Interviewer: The target is a bacterial thioesterase, with this sequence: MEISDYKFSLEFSVRDYECDIQGVVNNANYQHYLEHARHEYLISKGISFSRLHDEGIDLIVLKVEIDYIFPLRSMDRFIVTVDIQREGNVRLAFLQNIFRIPDIKLIARGKVTGVATKKGKPVAPGNLIELLGL

The starting binder is a nanobody: ELQLVESGGGLVQAGGSLTVSCAASGDISSAYAMGWSRQAPGKERELVAEIFVDGYTNYADTVKGRFTISRDNAKNTLYLQMNSLKPEDTAMYYCAAKTFVNRRRWKTHWGQGTQVTVSG

Co-folded model of the target and the binder:
């Protein structure tokens, strides 16, 4: 089976400082989990953030949509999945789910829409498409 | 090995209804979600609806209120009830199952598809 048939996910543990006094993860931290998983995904595909920076390319998030389905609590372990699709000529959408483990309880669903820009103008994702296998 | 077989596609007039089915066999123990995607000629495959093992459902905006996903756990069969069909719903409809390979990898298993054609 070729590696291209597999998709990325990343395991996390809830940290105590991410929780409120009742031990429930603050909603803002879900964006951090999604973002970290996206960054690790891109690195795993060979994306060099230093090279993008040197070329003047910024990866900009345009919209974040999160459905909060079931809370994460202190001591929970969870995984964040990453999938990506094109939306039109310039946009990329990251489709992500969060599951508590080991029971695979659905915690949250996210869609994060982004675009590459150069000197403030949207550019086609170009070689990013090749690197991501889109 | 997980296998998915769709059935129930066909020709239907606009405004009509149709149910497509997907029979799952083999090792489904690692599947955390099942769903339907569709692909019209010249277009990219798009998610239509999915249902997670805990019963949570998700629908594309273009089908909300018209399509209903459901499953019969005893038969390991997934259904998509399609009402108020429009010509733009014409597509090959694919059943999919999403499985964790391990904690760092997941994949989608696809069926062969069933054609739905909506004539105006």
């Amino acid at each position: 089976m070729e590696i291209s048939d597999y998709k990325f996910s990343l395991e996390f543990s809830v940290r105590d400082y991410e929780c409120d006094i009742q031990g429930v993860v603050n909603n803002a931290n879900y964006q951090h989990y999604l973002e970290h998983a996206r960054h690790e995904y891109l690195i795993s595909k060979g994306i060099s953030f230093s090279r993008l920076h040197d070329e003047g390319i910024d990866l900009i998030v345009l919209k974040v949509e999160i459905d909060y389905i079931f809370p994460l609590r202190s001591m929970d372990r969870f995984i964040v999945t990453v999938d990506i699709q094109r939306e039109g000529n310039v946009r990329l959408a990251f489709l992500q789910n969060i599951f508590r483990i080991p029971d695979i309880k659905l915690i949250a669903r996210g869609k994060v829409t982004g675009v590459a820009t150069k000197k403030g103008k949207p550019v086609a994702p170009g070689n990013l498409i090749e690197l991501l296998g889109l | 090995e997980l296998q998915l077989v769709e059935s129930g596609g066909g020709l239907v007039q606009a405004g009509g209804s149709l149910t497509v089915s997907c029979a799952a066999s083999g090792d489904i123990s690692s599947a955390y979600a099942m769903g339907w995607s569709r692909q019209a000629p010249g277009k990219e495959r798009e998610l239509v609806a999915e249902i997670f093992v805990d019963g949570y459902t998700n629908y594309a905006d273009t089908v909300k209120g018209r399509f209903t996903i459901s499953r019969d756990n005893a038969k390991n069969t997934l259904y998509l009830q399609m009402n108020s069909l429009k010509p733009e719903d014409t597509a090959m409809y694919y059943c999919a199952a999403k499985t964790f390979v391990n904690r760092r990898r997941w994949k989608t298993h696809w069926g062969q598809g069933t054609q739905v054609t909506v004539s105006g």

Where do they meet?

Designer: Mostly on the target's beta strands, including an edge at K7 to S9, a hydrophobic patch around I79, F99 and I104, and the charged K105 and R109. Numbering is sequential along each chain, not an antibody scheme. All structures and binding effects here are computed predictions, not laboratory measurements.

Interviewer: Binder W106, in CDR3, lies against target K7, T81 and D83 and hydrogen-bonds to the backbone of K7 and F8. How would you categorise W106F?

Designer: As sharply affinity-reducing in the prediction, with no reliable pose. Phenylalanine is smaller and lacks the indole NH, so it probably gives up both packing and the bond to target F8.

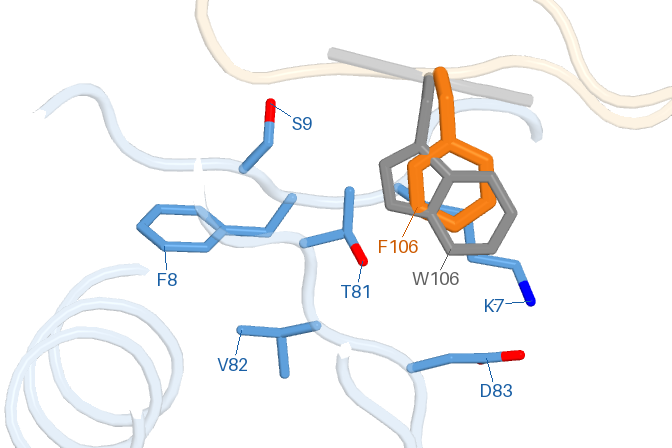
W106F overlaid on the earlier pose, with the old side chain gray, the new one orange, and target residues including K7, F8 and T81 blue. The close-ups each come from a single predicted structure, whose polar contacts are dashed; the text goes by what most predictions agree on, which may be fewer bonds.

Interviewer: Binder F52, in CDR2, rests on target F99, L106 and R109. Would F52Q/W106V lose grip?

Designer: Yes, its modelled grip loosens greatly, and it has no settled placement. Removing two aromatic rings likely strips away buried surface, though their shares can't be separated.

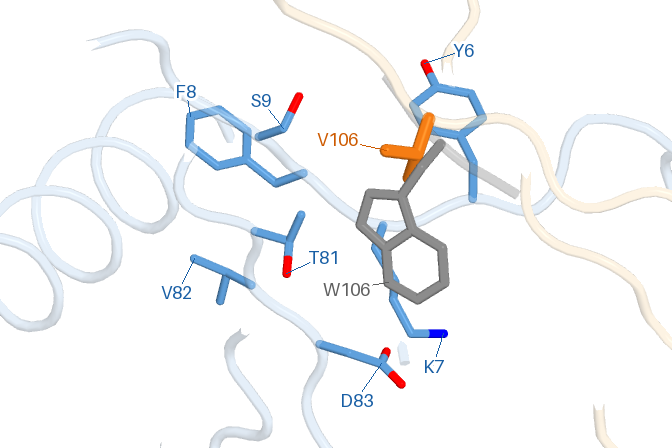
W106V beside target K7, F8, T81 and D83.

Interviewer: Binder Y56 touches target I69, L106 and R109, while binder F100 covers target I79, T81, F99 and I104. Is Y56I/F100L a weaker or stronger partner?

Designer: Much weaker, the prediction suggests, and no convincing complex forms. Branched side chains keep the hydrophobicity but may not cover these surfaces as flat rings do.

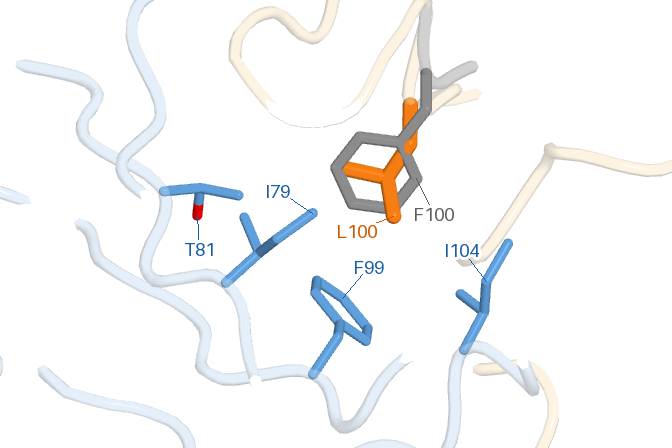
F100L among target I79, T81, F99 and I104.

Interviewer: Would ordering Y56D, replacing just that CDR2 tyrosine, give me a better binder?

Designer: No, expect a far worse one, with an uncertain pose. Aspartate might seem to suit target R109, but it probably sacrifices packing and puts a charge beside the target's hydrophobic I69 and L106.

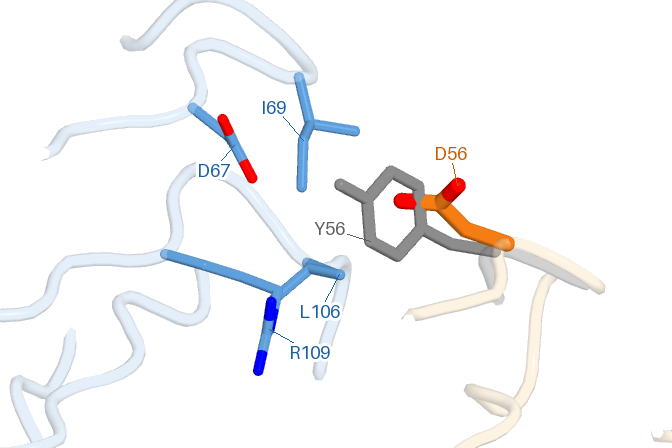
Y56D overlaid on the earlier pose, near target D67, I69, L106 and R109.

Interviewer: In CDR3, T99 has no lasting contact, R103 forms a salt bridge with target E11, and R105 leans on target Y6. Both arginines also bond to target S9 through their backbones. How do you classify T99R/R103S/R105H/W106Y?

Designer: As strongly reducing predicted affinity. The mutant has no dependable pose. Changing so much of the loop may disturb its fit along the target strand, but no single edit can be blamed.

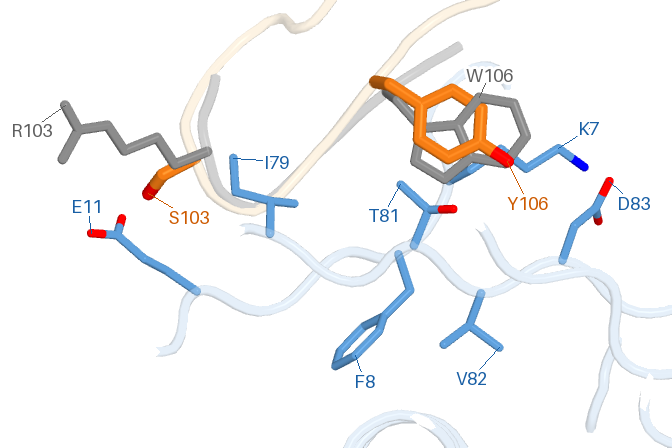
W106Y and R103S with target K7, F8, E11 and I79.

Interviewer: Binder N102 grazes target S9, and binder R104 pairs with that serine backbone to backbone. Would F52W/N102G/R104P/R105L loosen the hold?

Designer: Yes, severely in the model, leaving no clear binding mode. Proline has no backbone NH to donate and glycine adds flexibility, so strand pairing may suffer. The other two edits could also contribute.

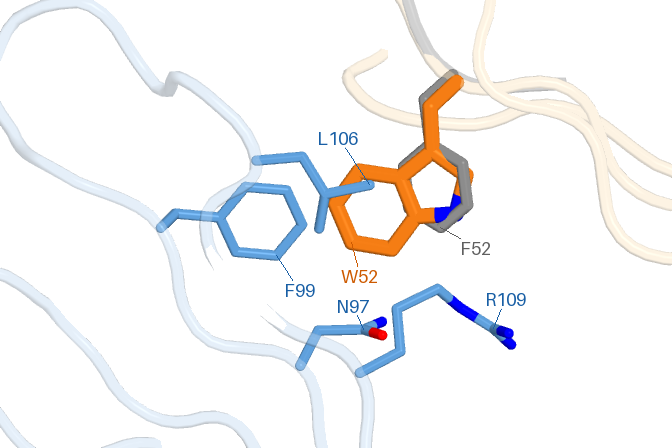
F52W overlaid on the earlier pose, beside target N97, F99, L106 and R109.

Interviewer: Binder Y32, in CDR1, sits against target F99 and I104. Is Y32F/W106F stronger or weaker?

Designer: Far weaker by prediction, and it can't be placed reliably. W106F does that alone, so this says little about Y32F.

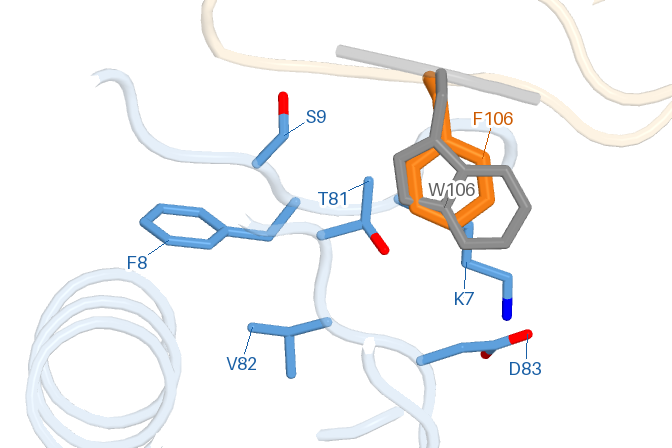
W106F beside target K7, F8, T81 and D83.

Interviewer: Binder D54, in CDR2, makes a salt bridge with target K105. Would D54Y be a better binder to order?

Designer: No, it is predicted to be much worse, with no trustworthy pose. Tyrosine is bulky and neutral, and losing the charge pair is the likeliest cause.

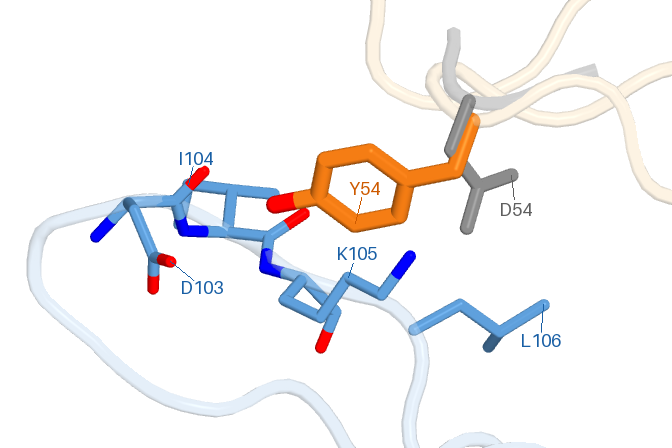
D54Y overlaid on the earlier pose, near target D103, I104, K105 and L106.

Interviewer: Y32G/F52Y changes two binder rings that touch target F99. Which category does it fall into?

Designer: Affinity-reducing, as computed, so the start remains the best design so far. The pose is unresolved. Glycine removes a ring and may slacken CDR1, but the edits aren't separated here.

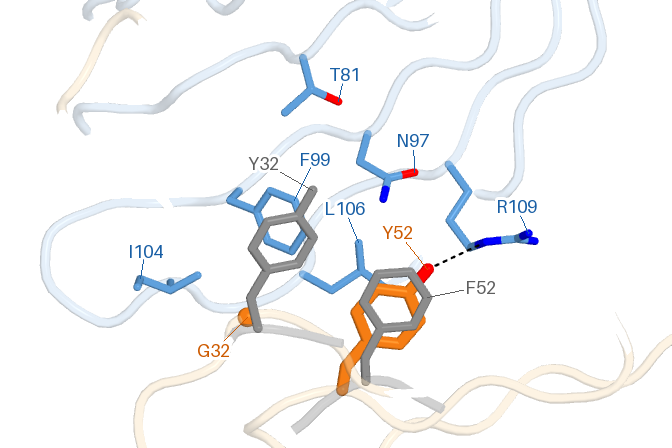
F52Y and Y32G with target N97, F99, I104 and R109.

Interviewer: Would Y32F alone, at that contact with target F99 and I104, lose grip?

Designer: No, its predicted grip tightens, making it the best design so far. Binder F32 keeps the contact with target F99, though not I104. Dropping the hydroxyl plausibly makes the ring easier to bury on a hydrophobic surface.

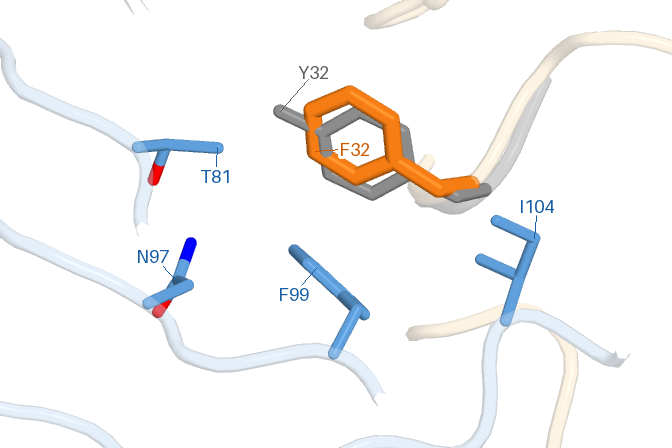
Y32F beside target T81, N97, F99 and I104.

Interviewer: With Y32F kept, binder F52 touches target N97, F99, L106 and R109, and binder F100 still covers the hydrophobic patch. Is F52Y/F100W a weaker or stronger partner?

Designer: Stronger, it appears from the model, and both edits carry forward. Binder Y52 keeps its packing and adds hydrogen bonds to target N97 and R109. Binder W100 touches the same residues as before, while binder V53 gains contact with target I104. The new hydroxyl is an attractive explanation, although it isn't tested alone.

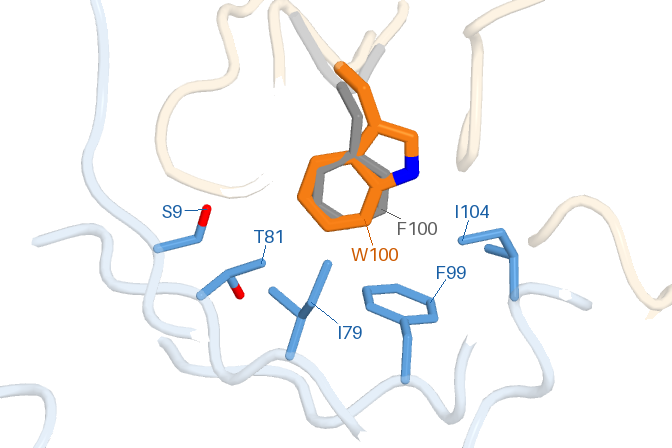
F100W among target I79, T81, F99 and I104.

Interviewer: Y52F/V53L/W100F/W106Y reverses those two edits, enlarges the valine on target I104 and replaces the tryptophan at the strand edge. Would ordering it improve on what I have?

Designer: No, expect a worse binder. Binder F52 loses the hydrogen bonds, L53 only brushes target I104, and binder F100 keeps the patch contacts. Binder Y106 still pairs with target K7, but leaves D83 and bonds to the target backbone at V82 instead of F8. Any of these losses could matter.

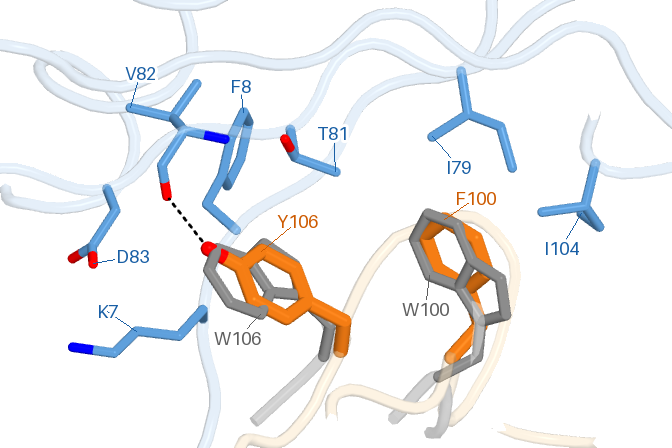
W106Y and W100F with target K7, F8, I79, V82 and I104.

Interviewer: Binder F32 rests on target F99, and binder R104 pairs with the backbone of target S9. How would you categorise F32M/R104K?

Designer: Heavily affinity-reducing in the prediction, without a credible pose. Flexible methionine may be a poor substitute for the ring. Lysine could make the same backbone bond, but I can't rule out its involvement.

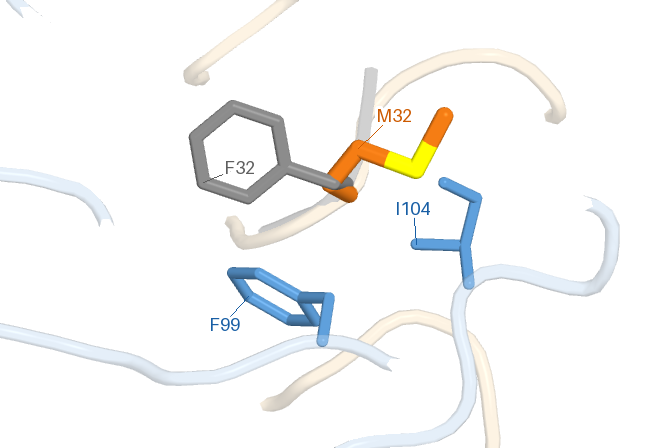
F32M overlaid on the earlier pose, beside target F99 and I104.

Interviewer: Binder S30 has no stable contact, V53 touches target I104, and binder W100 covers the patch. Binder R103 bridges to target E11 and lies on I79 and I101, near the target's R77. Would S30G/V53G/W100F/R103S lose grip?

Designer: No, the modelled grip tightens, and this becomes the best design so far. Neither glycine makes steady contact, and binder F100 covers the same residues. Binder S103 keeps the backbone bond to target S9 and touches E11 and I79. Relieving repulsion from target R77 may offset the lost salt bridge, but the credit belongs to the four edits together.

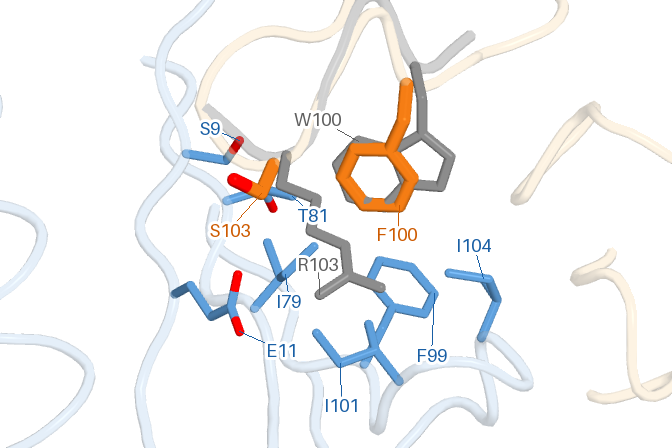
W100F and R103S with target S9, E11, I79 and F99.

Interviewer: F32V/Y52R/V101S/S103G replaces two rings on target F99, a valine on target Y6, and that new serine. Weaker or stronger?

Designer: Much weaker, according to the prediction, with no well-defined pose. Hydrophobic packing is probably lost, and binder R52 would bring a positive charge toward target R109.

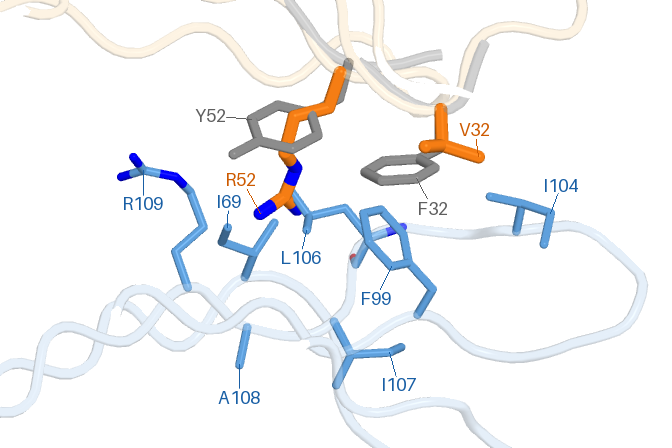
Y52R and F32V overlaid on the earlier pose, near target F99, I104, L106 and R109.

Interviewer: Binder K98, in CDR3, has no persistent contact with the target. Would ordering K98H give me a better binder?

Designer: No, a far worse one is predicted. Histidine makes no steady contact either, while binder N58 loses its hydrogen bond to target R109. An indirect effect on loop shape is possible, but the contacts don't explain so large a drop.

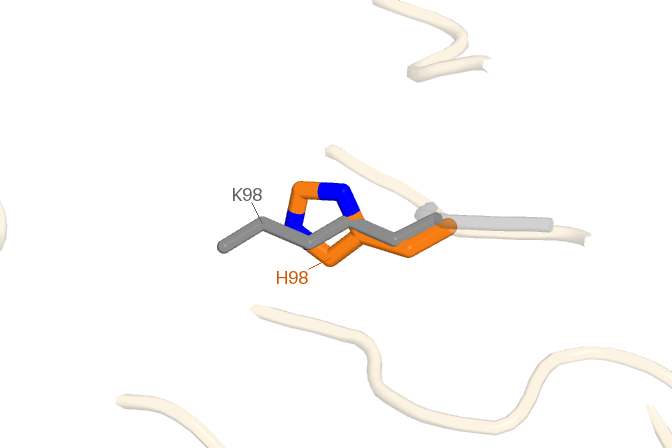
K98H with the old binder overlaid on the new pose and no target residue close enough to draw.

Interviewer: Which design comes out best overall?

Designer: The one carrying S30G/Y32F/F52Y/V53G/R103S. It is predicted to bind far better than the start, with a confidently modelled interface. Its sequence is: ELQLVESGGGLVQAGGSLTVSCAASGDISGAFAMGWSRQAPGKERELVAEIYGDGYTNYADTVKGRFTISRDNAKNTLYLQMNSLKPEDTAMYYCAAKTFVNSRRWKTHWGQGTQVTVSG

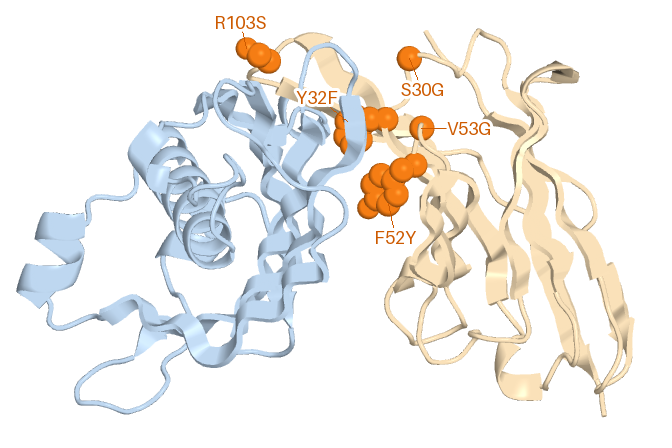
The final complex, with the target pale blue, the binder pale orange, and side chains that differ from the start as orange spheres.

Interviewer: So what does this target want from a binder?

Designer: The predictions favor aromatic rings over its hydrophobic strand faces: binder F32 on target F99, phenylalanine or tryptophan at binder position 100 across the patch, and binder Y56 on target I69 and L106. At binder position 52 they favor tyrosine, whose hydroxyl can reach target N97 and R109. Around those rings, keep binder E50 and N58 against target R109, and binder D54 against target K105.

They also favor a CDR3 whose backbone, from position 103 to 106, bonds to target S9 and K7, with tryptophan at 106. Serine can serve at 103, so that salt bridge is dispensable in this setting. Avoid shrinking binder W106, swapping the rings for aliphatic or charged side chains, or removing the charge at 54. Be wary of proline in the paired stretch, and don't assume that a residue without contacts, such as binder K98, is free to change.